# Side-chain replacements in a nanobody against a YigZ family protein

The target is a YigZ family protein from Bacilli bacterium.

Target sequence: MYLAIKQYTEIELIINKSRFIAQINRAETEEEALEFIKQIKKKHYNATHNCSCYIIGPDKMIQKQNDDGEPSGTAGIPMIEVLRKNNLTDTVVVVTRYFGGIKLGASGLIRAYSQAVSEAIKASGIIEKKLMRLIDVHFDYSLIGLLEHKLSSYEVINRTYLEKVCFTYRIDEDKVQAFLAYLIDLTNNNIKYELKDFTLCEVDYLGTLSA

Starting nanobody, numbered sequentially along the chain: EVQLLESGGGLVQAGDSLRLSCAASGRISSNAAMGWFRQAPGKEREFVAAINRRDGSTYYADSVKGRFTISRDNAKNTVYLQMNSLKPEDTAIYYCAARPIFFPGSSYTADEFNYWGQGTQVTVSS

Co-folded model of the target and the binder:
């Protein structure tokens, strides 16, 4: 199962007057992750720390984390553990800290960096790459209202209006048989369908987020 | 290694339109940005426009906003710059550029872009 963050997201937490700015993005190679980190360090060159982590690849073989001058094990490790617990890959995170004058101690830092990454993931959302099937459904114009109403939750990627109507649906491969059974029952088998090739698609992941 | 190849430059009159194309070869990240810079004689390269490959979001320099439109065709690995209402001050060498990862708040300076085309001349006569 492939899970990644949905989009670039930036959030800020203030903990004991320290500012923690979490910036999370997609990165598909280590070069991309390092470039993201480099640009953020340039932007926040005056910050006390720019701690980072990333996990790259469908097999998650590339994993790296950096405390960037925080006490050993208080930033990078807590950050990458949040990525691991959420089963994320192709994800890079930088948490920039501007010291606010109040020390947090080792356990406080661990909690702050974990929370910063967790909140950034929550704000971004998670996607799953799923194998999706394209299905052409051909039917008479008299059925448009029925299908539009009853199948409104399904994604239609193309509509053509010729001698017959054709809607092209994009369906999770695991749910194709259930969809076809519903379609046949709904229309009393007064449609024709054609299974097309399938593609790898990104869809919103509705599972429970971990901290 | 990404290679960028521009086309569509030429000589036009003020008020005319011109469309530049940039075809990319090699692997480009889905979260990369592609865009355009230009360099007038005696000046440094300046940002013109960029588009994010993943979500299609676009960014423009103030000097071209409303006149230029950047677009993409990911199937052809190509970006386009539609330049309308051209002015003599738009005369420059136009360079296609790409960066491997893009995010809001990034700098639009030339040193943030990793891949460059050879450039195509656009000349706008009065």
């Amino acid at each position: 199962m492939y899970l990644a963050i949905k989009q670039y997201t930036e959030i800020e937490l203030i903990i004991n007057k320290s500012r923690f700015i979490a910036q999370i993005n997609r990165a598909e190679t280590e070069e991309e992750a390092l470039e993201f980190i480099k640009q953020i360090k340039k932007k926040h060159y005056n910050a006390t720390h720019n701690c980072s982590c990333y996990i790259i690849g469908p097999d998650k073989m590339i994993q790296k984390q950096n405390d960037d001058g925080e006490p050993s094990g208080t930033a990078g490790i807590p950050m990458i553990e949040v990525l691991r617990k959420n089963n994320l890959t192709d994800t890079v995170v930088v948490v920039t800290r501007y010291f606010g004058g109040i020390k947090l101690g080792a356990s406080g830092l661990i909690r702050a960096y974990s929370q910063a990454v967790s909140e950034a993931i929550k704000a971004s959302g998670i996607i799953e790459k799923k194998l999706m099937r394209l299905i052409d459904v051909h039917f008479d114009y008299s059925l448009i209202g029925l299908l539009e109403h009853k199948l409104s939750s399904y994604e239609v990627i193309n509509r053509t209006y010729l001698e017959k109507v054709c809607f092209t649906y994009r369906i999770d491969e695991d749910k194709v048989q259930a969809f076809l059974a519903y379609l046949i029952d709904l229309t009393n088998n007064n449609i024709k369908y054609e299974l097309k090739d399938f593609t790898l698609c990104e869809v919103d992941y509705l599972g429970t987020l971990s901290a | 290694e990404v290679q960028l190849l521009e086309s569509g430059g030429g000589l036009v009159q003020a008020g005319d339109s011109l469309r530049l194309s940039c075809a990319a070869s090699g692997r480009i990240s889905s979260n990369a940005a592609m865009g355009w810079f230009r360099q007038a004689p005696g000046k440094e390269r300046e940002f013109v426009a960029a588009i994010n490959r993943r979500d299609g979001s676009t960014y423009y320099a103030d000097s071209v906003k409303g006149r230029f439109t950047i677009s993409r065709d990911n199937a052809k690995n190509t970006v386009y710059l539609q330049m309308n209402s051209l002015k003599p001050e738009d005369t420059a060498i136009y360079y296609c550029a790409a960066r491997p990862i893009f995010f809001p708040g990034s700098s639009y300076t030339a040193d943030e872009f990793n891949y460059w085309g050879q450039g195509t001349q656009v000349t706008v006569s009065s």

All structures and binding effects described here were computed and should not be taken as laboratory measurements.

1. The first variant combined Arg54His in CDR2 with Tyr115Pro in CDR3. Arg54 had formed salt bridges with the target's Glu28 and Glu202, despite lying near its positively charged Arg26, while Tyr115 had no stable contact. When assessed, the variant was predicted to underperform the starting design, which remained the current lead. His54 only grazed the target, Pro115 made no stable contact, and the binder's Arg27 lost its salt bridge to target Glu32. Histidine, shorter and mostly neutral, was probably a poor partner for the glutamates, although the proline may also have contributed.

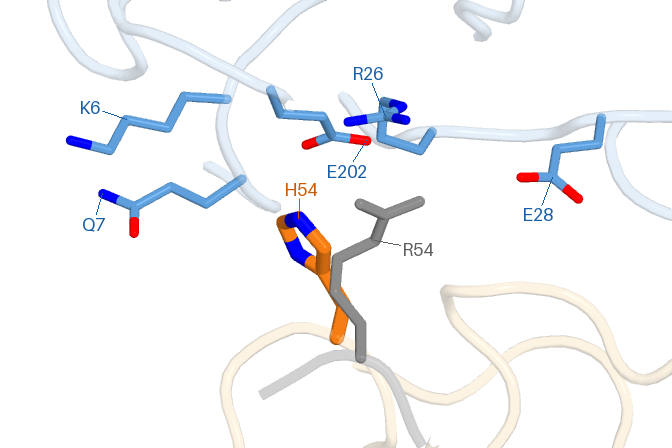
Arg54His near target Arg26, Glu28 and Glu202, with the old side chain in gray, the new one in orange and target residues in blue. Only one of the repeated predictions is pictured each time, with dashes for its possible hydrogen bonds; the description keeps to bonds found in a majority of the models.

2. Arg99Ala and Phe103Gln both altered CDR3. Arg99 had hydrogen-bonded to target Gln39, and Phe103 had nestled against target Tyr8, Phe36, Gln39 and Ile40. In comparison to the current lead, this variant showed a large loss of predicted affinity. It could not be placed reliably on the target. Alanine has no side-chain hydrogen-bond donor and glutamine is a polar substitute for a greasy ring, so either replacement could have been responsible.

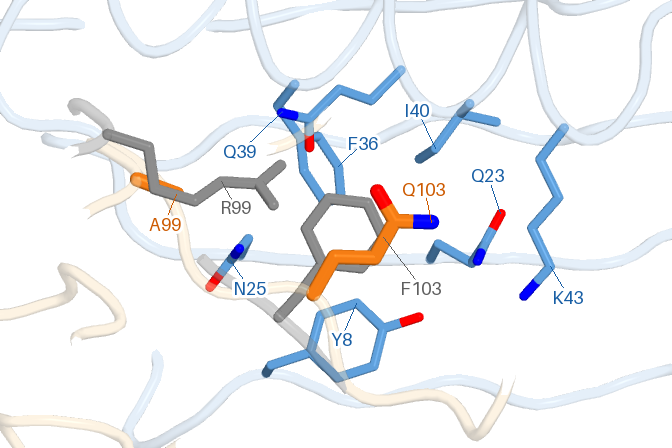
Phe103Gln and Arg99Ala beside target Tyr8, Phe36, Gln39 and Ile40.

3. Ser30Trp in CDR1 was paired with Ile101Asp in CDR3. Ser30 had hydrogen-bonded to target Glu28, while Ile101 had rested against target Asn25, Ala27, Glu32, Glu35 and Phe36. The variant's modelled affinity seemed far lower than that of the current lead, and no dependable binding arrangement emerged. Aspartate presumably brought a negative charge into a partly hydrophobic site bordered by glutamates, though the bulky tryptophan was not tested separately.

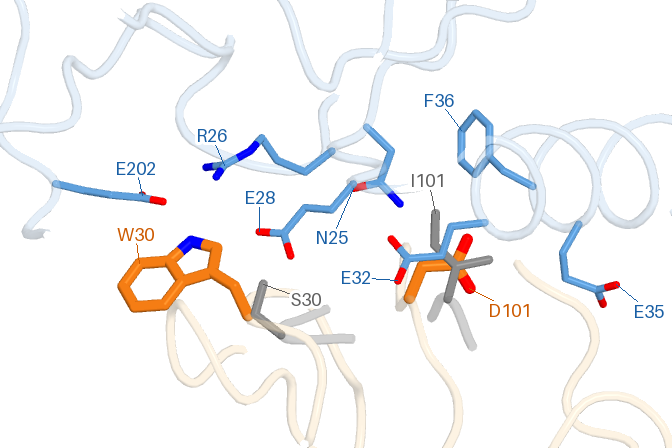
Ile101Asp and Ser30Trp near target Glu28, Glu32, Glu35 and Phe36.

4. The next variant carried Ser29Glu and Ile101Tyr. Ser29, in CDR1, had hydrogen-bonded to target Glu32, which also bordered the site occupied by Ile101. If these replacements were made, the model suggested, binding would be severely compromised. The variant's position on the target was uncertain. Glu29 may have repelled the target's Glu32, and tyrosine may have been too large for the isoleucine's site.

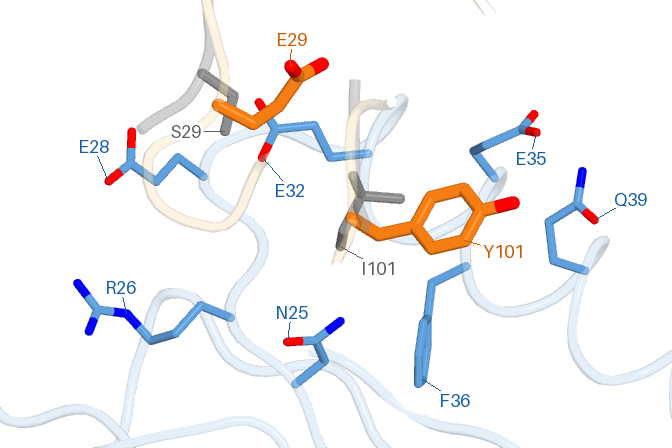
Ile101Tyr and Ser29Glu near target Glu28, Glu32, Glu35 and Phe36.

5. Asn31Trp in CDR1 came with Tyr115Asn. Asn31 had hydrogen-bonded to target Asn25 and the backbone of target Arg26, both on a strand, whereas Tyr115 had no lasting partner. The model indicated that the pair greatly weakened the interface. It gave no trustworthy complex to inspect. A large indole ring plausibly fitted badly where a small amide had approached the strand, but an effect of Asn115 could not be excluded.

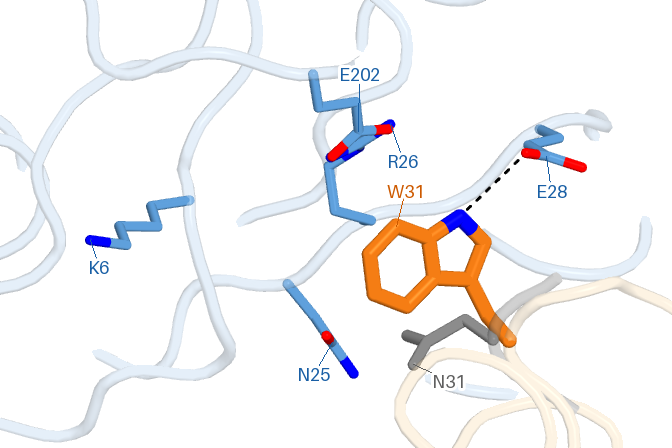
Asn31Trp beside target Asn25, Arg26 and Glu28.

6. Arg27Thr in CDR1 and Asp111Phe in CDR3 each replaced a charged residue. Arg27 had formed salt bridges with target Glu28 and Glu32, and Asp111 with target Lys42. Against the current lead, the variant lost on predicted affinity. Thr27 made no stable contact, Phe111 only brushed Lys42, and the binder's Ile101 slipped away from target Glu35. Giving up charge pairing without gaining packing may have been the cost, but neither replacement was isolated.

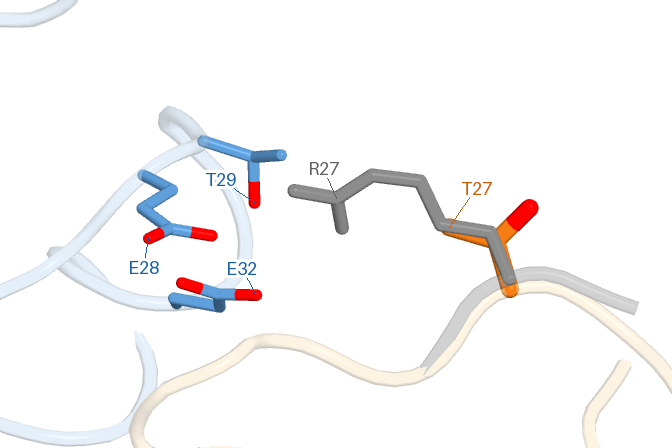
Arg27Thr near target Glu28, Thr29 and Glu32.

7. Pro100His and Asn114Tyr both lay in CDR3. Pro100 had leaned on Glu35 in a target helix, and Asn114 had lightly touched the same residue. On assessment, the variant was predicted to underperform the current lead. His100 hydrogen-bonded to target Glu31 and lay against Glu32, while Tyr114 found no partner. The binder's Arg99 and Glu112 gained polar contacts, but its Arg27 lost its salt bridges and Asn31 its bond to target Asn25. The larger side chains may have shifted the loops, trading old interactions for less useful ones.

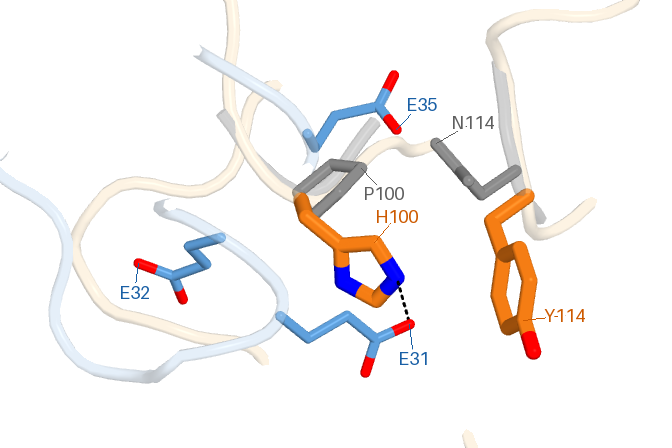
Pro100His and Asn114Tyr beside target Glu31, Glu32 and Glu35.

8. Pro100Val was combined with Asp111Gln, changing the residues that had met target Glu35 and Lys42, respectively. In comparison to the current lead, this variant showed a gain in predicted affinity, and both replacements were carried forward. Val100 lay against target Glu32 as well as Glu35, while Gln111 had no stable contact. A compact, branched side chain may have suited the hydrocarbon portions of these glutamates, although the gain could not be assigned to valine alone. The salt bridge to Lys42 was evidently dispensable in this combination.

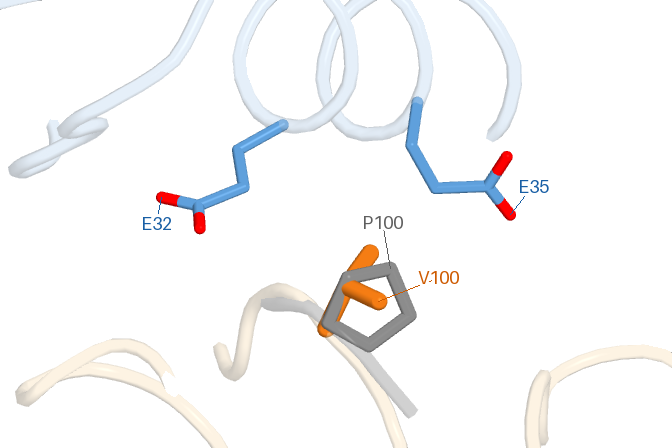
Pro100Val beside target Glu32 and Glu35.

9. Asn52Tyr, made alone, replaced a CDR2 residue that had no stable contact with the target. The variant's computed affinity appeared higher than that of the current lead, so it became the new lead. Tyr52 had no stable contact either. The binder's Asn31 gained a hydrogen bond to target Glu32 and lost the one to Asn25, while binder Arg27 and Ser30 lost their bonds to target Glu28. These contacts did not explain the gain, which may have come indirectly from altered loop shape.

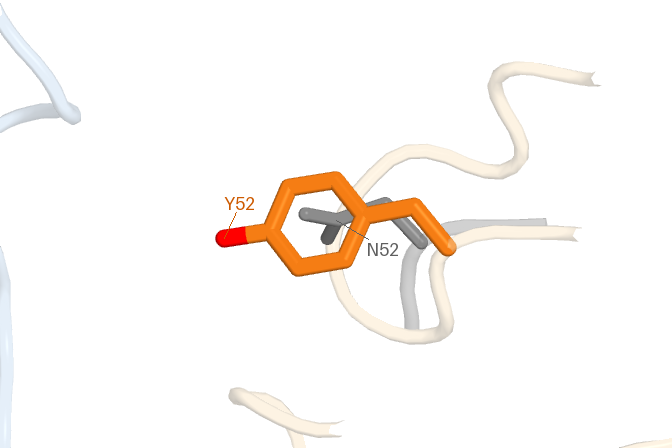
Asn52Tyr, with no target residue close enough to be drawn.

10. Phe103Leu and Glu112Arg were tried together in CDR3. Phe103 had covered target Tyr8, Phe36, Gln39 and Ile40, and Glu112 had rested on Gln39. Were this pair introduced, binding would be expected to suffer badly. Leu103 no longer reached Ile40, Arg112 only skimmed Gln39, and a hydrogen bond that the current lead had formed between its Gln111 and target Lys42 disappeared. Leucine probably underfilled the patch, and arginine may have been unwelcome near the target's Lys42 and Lys43.

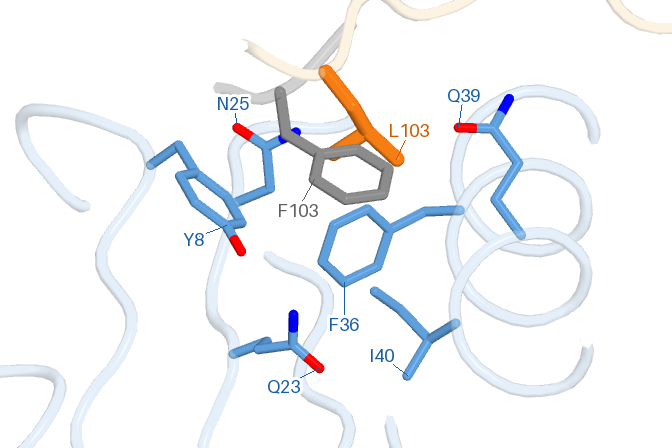
Phe103Leu beside target Tyr8, Phe36, Gln39 and Ile40.

11. Ser29Arg and Val100Leu enlarged two residues that met target Glu32, the serine through a hydrogen bond and the valine through packing. According to the model, the pair weakened the interface. Yet Arg29 formed salt bridges with target Glu28 and Glu32, and Leu100 touched target Glu31, Glu32 and Glu35. Elsewhere, binder Asn31 bonded to the backbone of target Arg26, but binder Arg54 lost its salt bridge to target Glu202. As with His100, added bulk may have displaced useful interactions nearby.

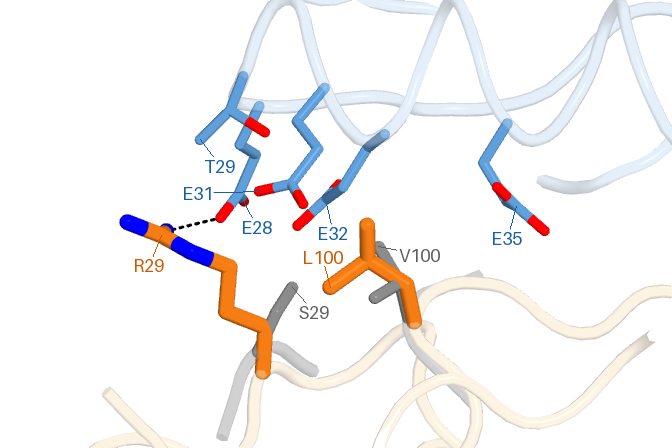
Ser29Arg and Val100Leu near target Glu28, Glu31, Glu32 and Glu35.

12. Arg54Lys was paired with Phe102Tyr in CDR3. Arg54 had bridged target Glu28 and Glu202 while lying against Arg26, and the backbone of Phe102 had hydrogen-bonded to target Asn25. Against the current lead, the variant fell short on predicted affinity. Tyr102 kept the backbone bond, but Lys54 lost the salt bridges and stayed near the like-charged Arg26. Binder Asn31 also exchanged its bond to target Glu32 for one to the Arg26 backbone. Together with His54, this suggested that the site needed arginine's reach and broad guanidinium group, though neither variant changed position 54 alone.

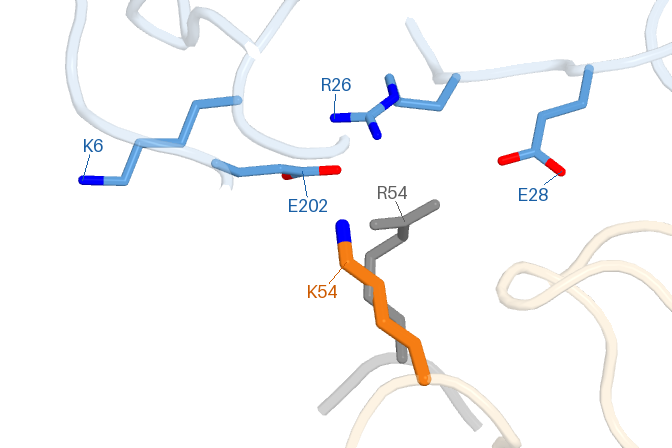
Arg54Lys near target Arg26, Glu28 and Glu202.

13. Ile101Phe was the sole replacement in the next variant. In the current lead, Ile101 had fitted against target Ala27, Glu32, Glu35 and Phe36. When assessed, the variant was predicted to underperform the lead by a wide margin. Phe101 retained the helix contacts but lost Ala27, and binder Gln111 lost its bond to target Lys42. Hydrophobicity alone was apparently insufficient: the site seemed to prefer isoleucine's branched shape, consistent with the aspartate and tyrosine variants.

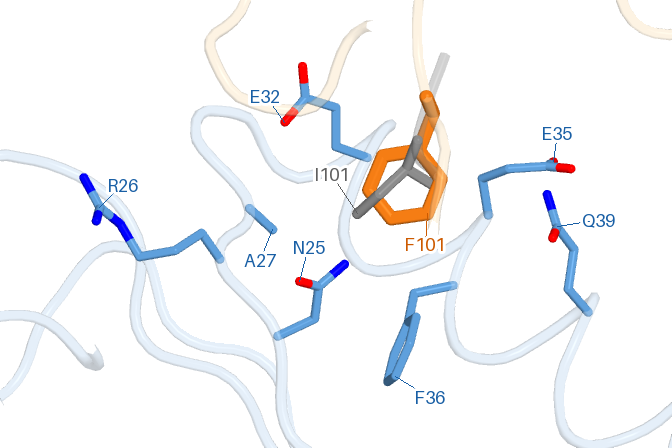
Ile101Phe among target Ala27, Glu32, Glu35 and Phe36.

14. Pro104His and Tyr115Phe both changed CDR3. Pro104 had rested on Tyr8 in a target loop, and Tyr115 had grazed target Glu31. In comparison to the current lead, the variant showed a loss of computed affinity. His104 stayed against Tyr8 and added a backbone hydrogen bond to it, but Phe115 made no stable contact. Binder Arg99 and Gln111 also lost their bonds to target Gln39 and Lys42, respectively. Removing proline's rigidity may have loosened the loop, or the tyrosine hydroxyl may have mattered.

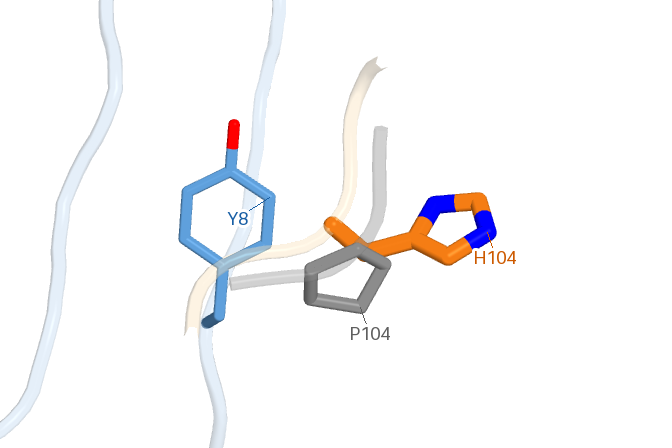
Pro104His beside target Tyr8.

15. Ser30Asp in CDR1 was combined with Ser107Thr in CDR3. By this stage Ser30 only lightly touched target Glu28, and Ser107 had no stable contact. The variant's predicted affinity seemed higher than that of the current lead, and both replacements were kept. Neither new residue made a stable contact, and binder Gln111 lost its bond to target Lys42. The contacts did not account for the gain, though an effect on loop conformation was possible.

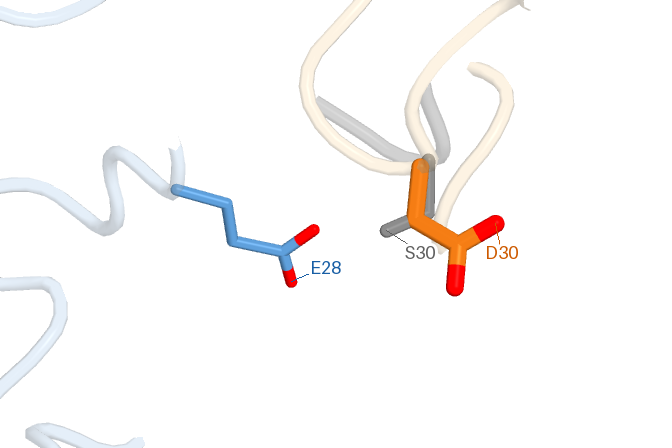
Ser30Asp near target Glu28.

The best design overall carried Ser30Asp, Asn52Tyr, Pro100Val, Ser107Thr and Asp111Gln. It was predicted to bind far better than the starting nanobody, with a confidently modelled interface.

Final sequence: EVQLLESGGGLVQAGDSLRLSCAASGRISDNAAMGWFRQAPGKEREFVAAIYRRDGSTYYADSVKGRFTISRDNAKNTVYLQMNSLKPEDTAIYYCAARVIFFPGSTYTAQEFNYWGQGTQVTVSS

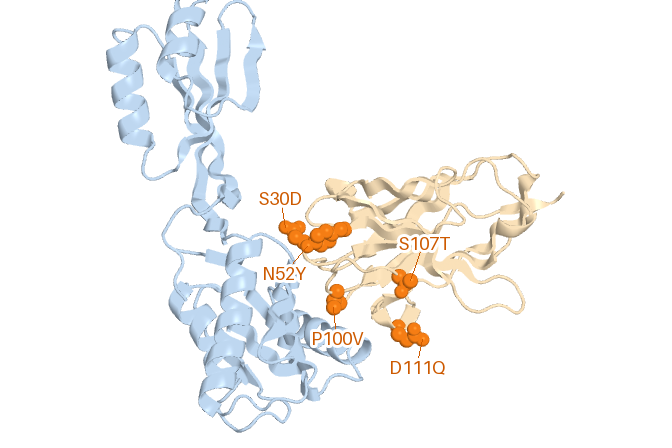
The final complex, with the target in pale blue, the binder in pale orange and side chains that differ from the start as orange spheres.

For this target, the predictions favored a closely fitted hydrophobic CDR3. Binder Ile101 against target Ala27 and Phe36 had the clearest support, alongside aromatic Phe103 over the Tyr8, Phe36 and Ile40 patch. Compact Val100 and rigid Pro104 flanked them, and the backbone of binder residue 102 bonded to target Asn25.

Around this core, the predictions favored keeping Arg54 for the target's Glu28 and Glu202, and small polar Ser29 and Asn31 for its Glu32. In the final model, binder Arg99 bonded to target Gln39, Glu112 to Lys43, Asn114 to Glu35 and Tyr115 to Glu31. Tyr52 helped without a stable contact of its own.

The predictions argued most directly against an aromatic ring at binder position 101. Paired replacements also counselled against negative charge there, extra bulk at 29, 31 or 100, smaller side chains at 103, substitutes for Arg54 and charge reversal at 112. New contacts did not in themselves raise predicted affinity, so each replacement was best judged by what happened across the whole interface.